# Editing a helical minibinder against a plant lipid transfer family protein

The target was a rosid protein containing a bifunctional inhibitor/plant lipid transfer protein/seed storage helical domain. Its site was a largely helical surface, running from a hydrophobic N-terminal stretch across a later helix and into the loop beyond.

Target sequence: MARLSSNLMILAIWAVTTMLFMSKATEGCQGDLQGLITHCAIYVQKGTPMIKPSAPCCDAVRTVDIPCACQHITKEIEGLVDMNKVFNLASSCGRPLPHGTKCGSSTVP

Starting minibinder, 82 residues: SDFAEEYEGMTPKEIARKRHAAFMRFLRRVIRHTEREIRRLERAGRPEDEELIRAQKILLRNLKRIARKEERLFRRLLRELD

Here is the predicted structure of the unmutated complex.
Amino acid sequence: MARLSSNLMILAIWAVTTMLFMSKATEGCQGDLQGLITHCAIYVQKGTPMIKPSAPCCDAVRTVDIPCACQHITKEIEGLVDMNKVFNLASSCGRPLPHGTKCGSSTVP
Amino acid sequence: SDFAEEYEGMTPKEIARKRHAAFMRFLRRVIRHTEREIRRLERAGRPEDEELIRAQKILLRNLKRIARKEERLFRRLLRELD
Repeated sequence: MARLSSNLMILAIWAVTTMLFMSKATEGCQGDLQGLITHCAIYVQKGTPMIKPSAPCCDAVRTVDIPCACQHITKEIEGLVDMNKVFNLASSCGRPLPHGTKCGSSTVP
Repeated sequence: SDFAEEYEGMTPKEIARKRHAAFMRFLRRVIRHTEREIRRLERAGRPEDEELIRAQKILLRNLKRIARKEERLFRRLLRELD
């Protein structure tokens, strides 16, 4: 078993992205989650600077049941996205999360 | 409940194919959207868009890498389910 961490990362990405996709179809969180991913992923990815979100991204953010979506953020998802950028994105789109709000394993500063 | 119903009566191999097809369809849509955004921003040529273009190209590269890894993982999963 070479590269166990590489295989785990591949499986985690596959599980996380398919779970988010299937969760939208089966778990009932309100909002355009596919639009959220399509238009907003660019602003929350690791390894990029903070960039002002586009109007289509913020439109999707305004439709989302944020408490519900936060309940479905796993450690695998947190490995793909920068959670501080997620919190800043929400604020930039006019939906600041209160200090101390838990989202996945992270807490809003 | 809705998850269990969606896969009821399906073999593991059929489930894997259904999830793979749905995931690839969504991923291709995101890739196409990202490519269109890059072309739009480059055609406009505005200096303020340079960071956004770089971020879009990073995302595009990562999405394509994910797509290739998904194809390899899917083929391996099908062999293991035979």

All structures and binding effects here were computed, and none was measured.

The starting binder met the target with its second and third helices. From helix 2, R19 and F23 reached the target's W14 and T18 region, while F26, V30 and H33 lay along the target helix from Q34 to H39. From helix 3, L52, A55, Q56 and L59 covered the target between A41 and I51, and E70 and L73 leaned on its W14.

## 1. A22→Q

Versus the parent, meaning the best design so far, A22→Q was predicted to bind about equally well. The alanine, on binder helix 2, had no persistent partner, whereas glutamine reached target M22. Binder L73 also lost target W14, so gain and loss may have cancelled. The edit was not kept.

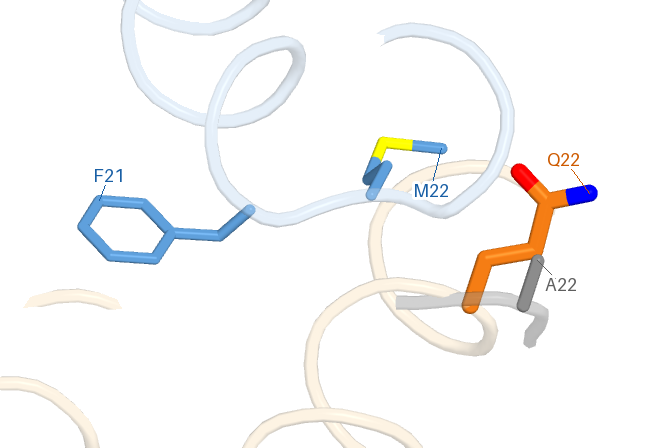
A22→Q beside target F21 and M22, with the old side chain gray, the new one orange and target residues blue. Throughout, dashed lines are the polar contacts of just the one model drawn; the text counts only contacts that most of the models share.

## 2. R19→M

For R19→M, the computed change in binding was negligible. Arginine had rested against target W14 and hydrogen-bonded to T18. Methionine keeps a long, flexible chain without the charged head, but the variant could not be placed reliably, leaving the tie unexplained. The starting design remained the parent.

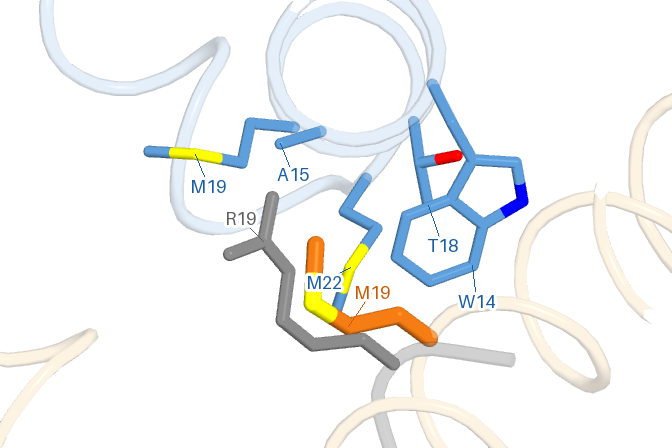
R19→M with target W14, T18, M19 and M22.

## 3. E70→Q

E70→Q appeared to help predicted binding greatly. Glutamate, on helix 3, had lain against target W14. With glutamine the binder shifted, the new side chain only grazed target V16 and T17, and binder L73 left W14. Such light contacts hardly account for the gain; more plausibly, removing a charge made this hydrophobic target helix less costly to bury. This variant became the parent.

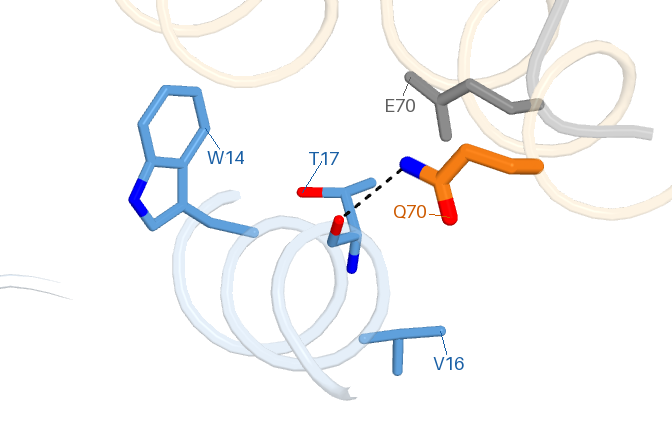
E70→Q with target W14, V16 and T17.

## 4. L59→T

The L59→T edit severely compromised predicted affinity and was dropped. Leucine, on helix 3, had covered target A41 and I42, with a backbone hydrogen bond to Q45. No dependable pose emerged for threonine, which is shorter, more polar and less suited to a helix, and probably could not fill that nonpolar patch.

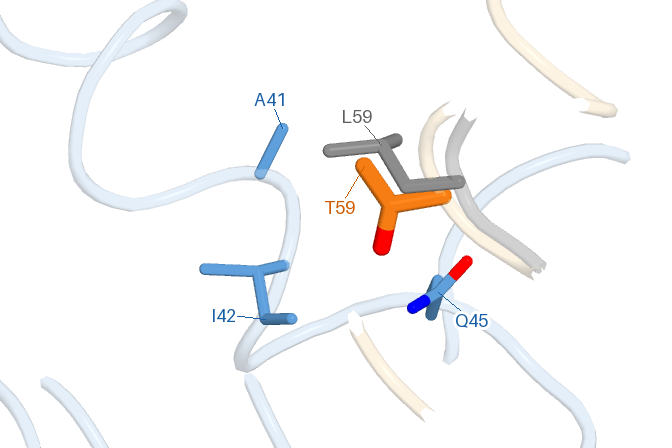
L59→T laid onto the parent's pose, with target A41, I42 and Q45.

## 5. R19→M and F23→V

The variant carrying R19→M and F23→V was a far worse predicted binder than the parent. On helix 2, R19 had engaged target W14 and T18, and F23 had lain against target L20 and F21. The variant's placement was uncertain, so the contacts could not apportion the loss. Neither edit was kept.

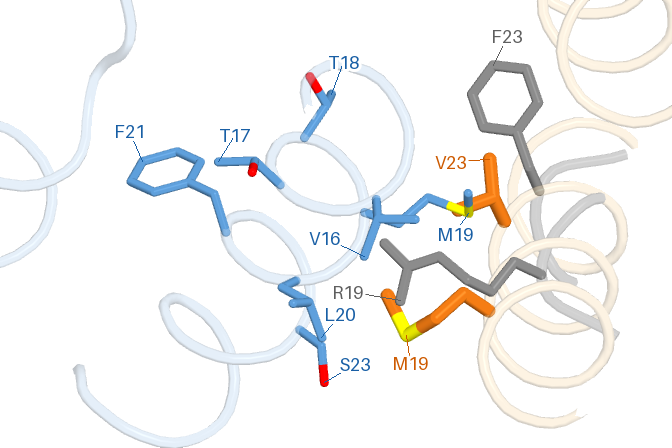
R19→M and F23→V with target T18, M19, L20 and F21.

## 6. E80→M

With E80→M, modelled binding improved. Glutamate, near the end of helix 3, had just brushed target M9, whereas methionine settled against target N7 and L11. As at binder position 70, an uncharged side chain seemed to suit this greasy helix better than a carboxylate. M80 joined Q70 in the parent.

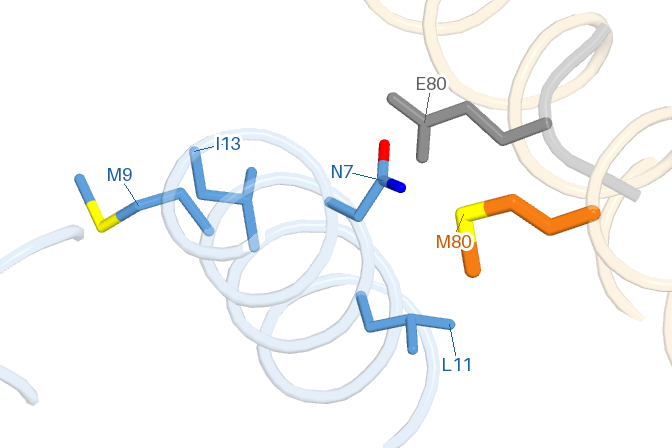
E80→M with target N7, M9, L11 and I13.

## 7. E51→N and L52→Y

Against the parent, E51→N with L52→Y was predicted to bind far worse. Both original residues sat early in helix 3 and touched I51 in the target's loop, with E51 also meeting target P49. The variant had no well-defined pose. Tyrosine may have been too bulky or asparagine too short, but neither was tried alone, and both were discarded.

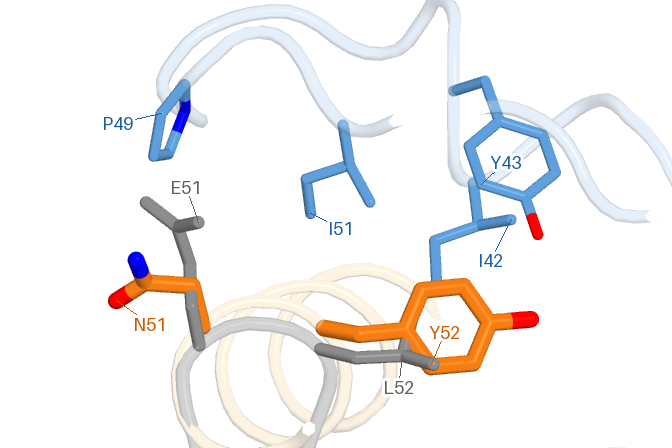
E51→N and L52→Y laid onto the parent's pose, with target I42, Y43, P49 and I51.

## 8. R76→E

For R76→E, computed binding decreased, and arginine stayed. From late in helix 3 it had skimmed target I10, while glutamate found no lasting partner. So faint a contact explains little, but the result fitted the idea that acidic side chains were unwelcome along the target's N-terminal helix.

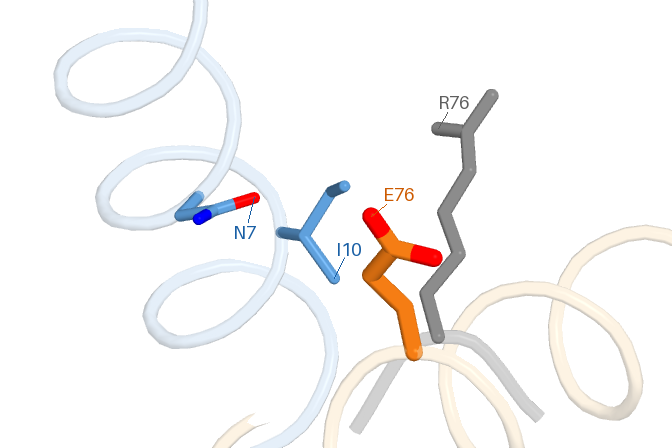
R76→E with target N7 and I10.

## 9. Q56→T and I58→V

Together, Q56→T and I58→V appeared to hurt predicted binding badly. Binder Q56 had rested on target I42 and binder I58 on target T48, and the variant could not be positioned with confidence. Both edits shortened helix 3 side chains, perhaps leaving those partners out of reach. The parent was unchanged.

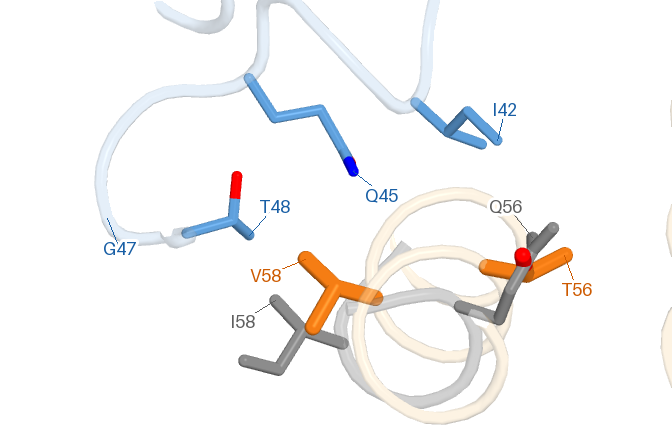
Q56→T and I58→V with target I42, Q45 and T48.

## 10. R19→M

On the parent carrying Q70 and M80, R19→M sharply reduced predicted affinity and was set aside. Arginine now lay against the target's own M19, and the new methionine did likewise. The losses were distant: binder L52 left target I51, and binder A55 left target I42 and T48. An edit that had been neutral in the starting design apparently loosened the far end of this interface.

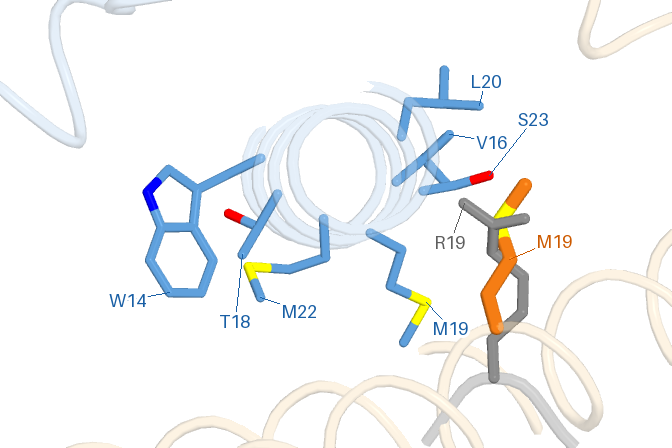
Binder R19→M with target W14, T18, M19 and M22.

## 11. F26→M

The F26→M variant was a much poorer predicted binder than the parent. From helix 2, phenylalanine had bridged target F21, Q34 and I37, whereas methionine held only Q34. Binder F3 gained target S23 and binder I58 gained target Q45, but binder L52 and A55 lost their packing against target I51, I42 and T48. The broad, rigid ring probably helped seat the binder, and it was retained.

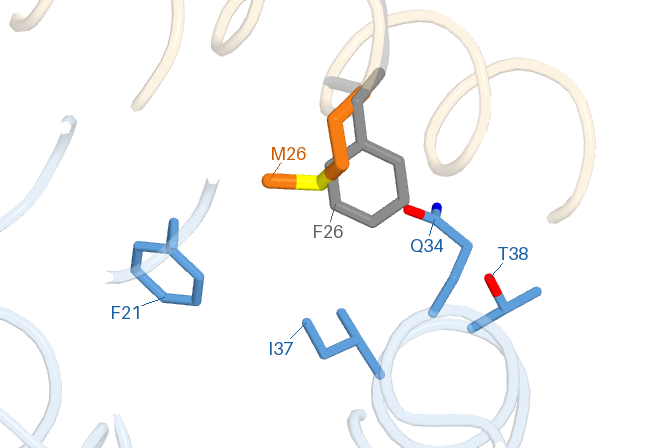
F26→M with target F21, Q34, I37 and T38.

## 12. L59→H

With L59→H, modelled binding weakened. Histidine preserved leucine's contacts with target A41 and I42 and the backbone hydrogen bond to Q45, but no longer packed against Q45. Nearby, binder A55 lost target I42 and T48. Histidine cost less than threonine had, perhaps because it filled more space, yet both results suggested a preference for a nonpolar side chain. Leucine stayed.

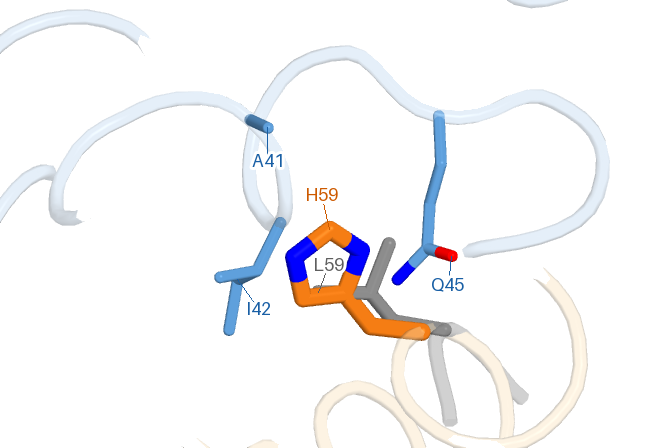
L59→H with target A41, I42 and Q45.

## 13. F26→W and A55→P

Compared with the parent, F26→W plus A55→P was expected to bind far worse, and no trustworthy pose was found. Tryptophan may have crowded the space among target F21, Q34 and I37. Proline may have distorted helix 3 where alanine had nestled against target I42 and T48 and made a backbone hydrogen bond to Q45. Either could explain the loss, and neither was kept.

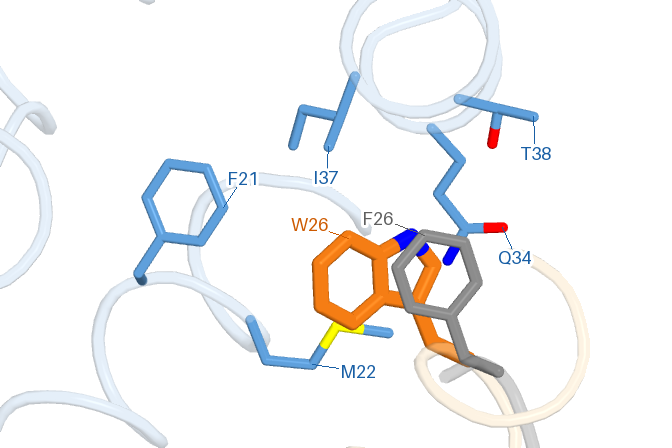
F26→W with target F21, Q34, I37 and T38.

## 14. H33→S and L73→Y

For H33→S with L73→Y, computed binding fell steeply, and the parent stood. H33 on helix 2 had touched target T38, and L73 on helix 3 had touched target I10. Serine might have left a gap or tyrosine caused crowding, but without a reliable pose both remained guesses.

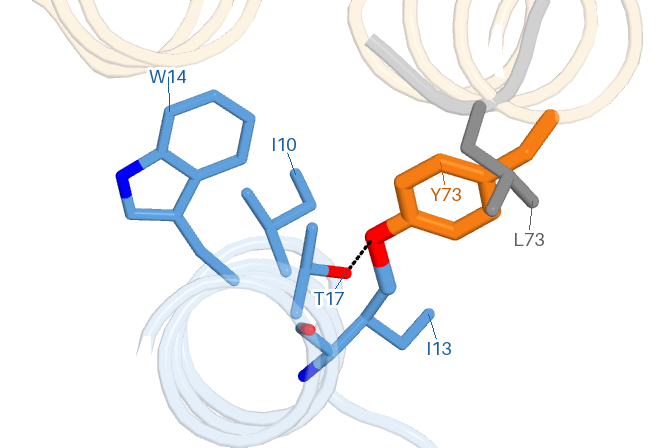
L73→Y with target I10, I13, W14 and T17.

## 15. H20→Q and F23→A

H20→Q with F23→A appeared to help predicted binding, and both helix 2 edits were carried forward. Histidine had lacked a stable partner, whereas glutamine hydrogen-bonded to target W14. Alanine kept phenylalanine's contact with target F21 and added T18.

Binder L27 and I66 also closed onto target F21, and binder Q70 gained a hydrogen bond to target T17, although binder L77 and M80 lost target L11. Removing the ring may have let the helices sit closer, but its contribution could not be separated from the glutamine's.

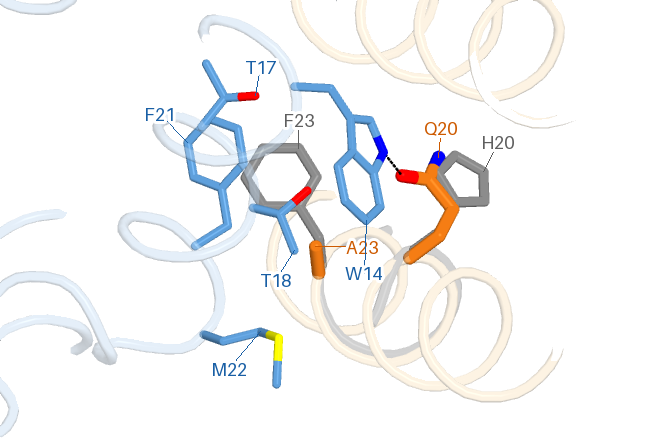
H20→Q and F23→A with target W14, T17, T18 and F21.

## 16. A22→F and F26→L

The A22→F and F26→L edits heavily compromised predicted affinity and were dropped. Binder F22 extended alanine's contact with target M22 to F21 and S23, while binder L26 kept target F21 and Q34 but missed I37. The binder shifted: its R19 gained target W14, its Q70 lost a hydrogen bond to target T18, and its L73 left target I10. As with F26→M, losing the ring at position 26 was a plausible cause, though the new bulk at 22 may have contributed.

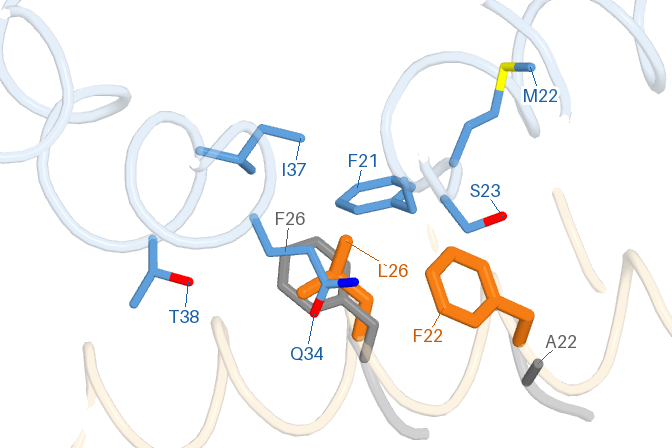
A22→F and F26→L with target F21, M22, S23, Q34 and I37.

## 17. R19→M and Q56→Y

The variant combining R19→M and Q56→Y was a better predicted binder and became the parent. Arginine had by now been touching only target M22, whereas methionine spread across W14, T18 and M22, a largely nonpolar surface suited to it. Tyrosine kept glutamine's contact with target I42. Binder E51, A55 and L73 lost target P49, T48 and I10, respectively.

Methionine alone had been neutral or very harmful in earlier parents. The edits at binder positions 20 and 23 may have given it a better seat, or tyrosine may have supplied the gain.

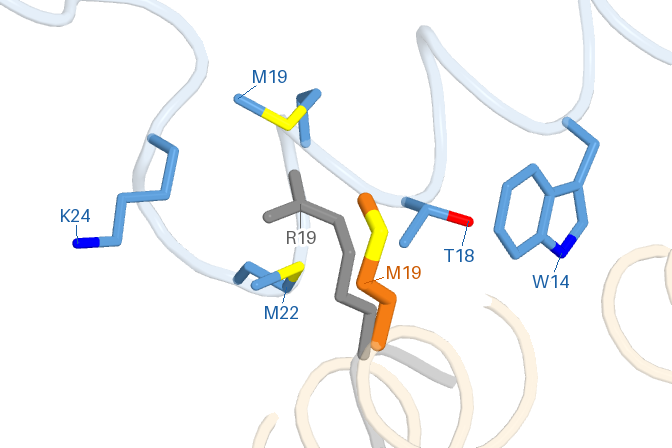
R19→M with target W14, T18 and M22.

## 18. L73→K

With L73→K, modelled binding held about steady. Leucine had rested on target W14, and lysine reached I10 and I13 as well. Binder R76 gained a hydrogen bond to target S6, and binder L77 regained target L11. The cost of bringing a charge beside hydrophobic residues may have offset these additions, and leucine was retained.

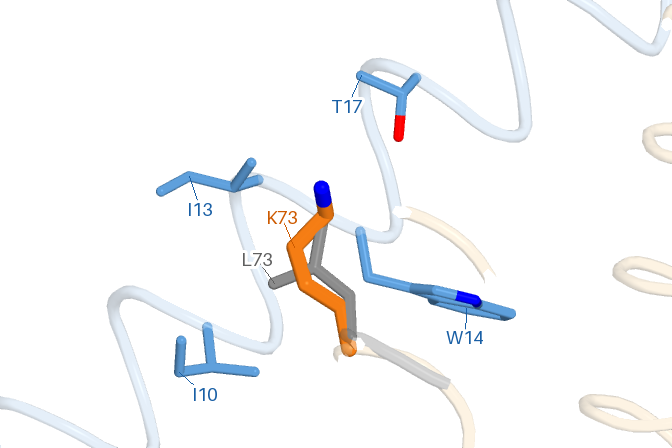
L73→K with target I10, I13, W14 and T17.

## 19. A22→G and I58→T

Versus the parent, A22→G with I58→T was predicted to bind about as well. Glycine, like alanine, only grazed target F21 and M22. Threonine kept isoleucine's contact with target T48 and added Q45, suggesting that this polar stretch of loop tolerated a small polar neighbour. Neither edit was adopted.

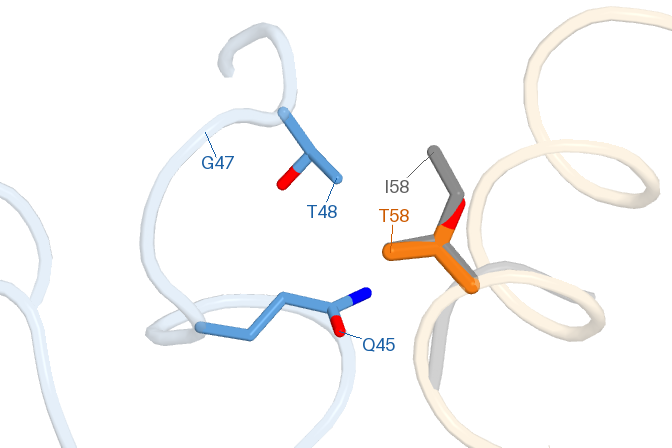
I58→T with target Q45, G47 and T48.

## The resulting design

Variant 17 was the best overall and was predicted to bind far better than the start, with a confidently modelled interface. It carried R19→M, H20→Q, F23→A, Q56→Y, E70→Q and E80→M.

Final sequence: SDFAEEYEGMTPKEIARKMQAAAMRFLRRVIRHTEREIRRLERAGRPEDEELIRAYKILLRNLKRIARKQERLFRRLLRMLD

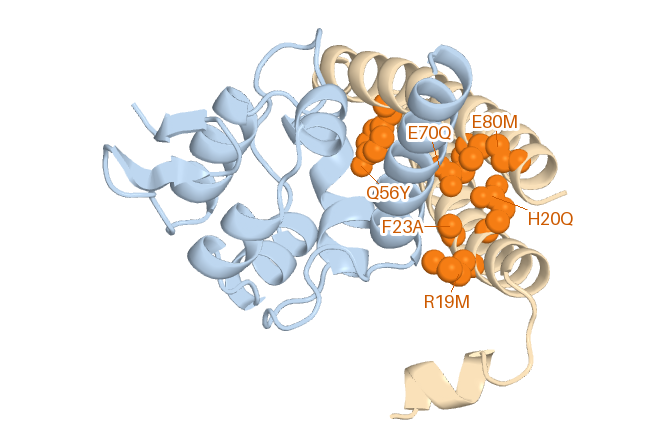
The whole final complex, with the target pale blue, the binder pale orange and side chains that differ from the start as orange spheres.

## What this target wants from a binder

Along the target's N-terminal helix, the predictions favored uncharged partners over acidic ones. The clearest evidence came from single edits: glutamine at binder position 70 and methionine at 80 each beat glutamate, while introducing glutamate at 76 hurt. Positive charge was tolerated at 73 and 76. In the final model, binder M19, L73, F74 and L77 surrounded target W14, binder Q20 hydrogen-bonded to it, and binder Q70 bonded to target T17 and T18.

In the middle of the site, the predictions favored phenylalanine at binder position 26, spanning target F21, Q34 and I37. Toward the loop, they favored leucine at 59 against target A41, I42 and Q45, with a small alanine close by at 55. Binder Q20 with A23, and M19 with Y56, were supported only as pairs.

The predictions argued against polar replacements at 59 and against giving up the phenyl ring at 26. Less directly, paired edits cautioned against proline at 55, tyrosine at 52 or 73, and shorter side chains at 33, 51 or 56. Extra contacts did not guarantee better predicted binding, and position 19 showed that an edit's effect could depend on the parent that received it.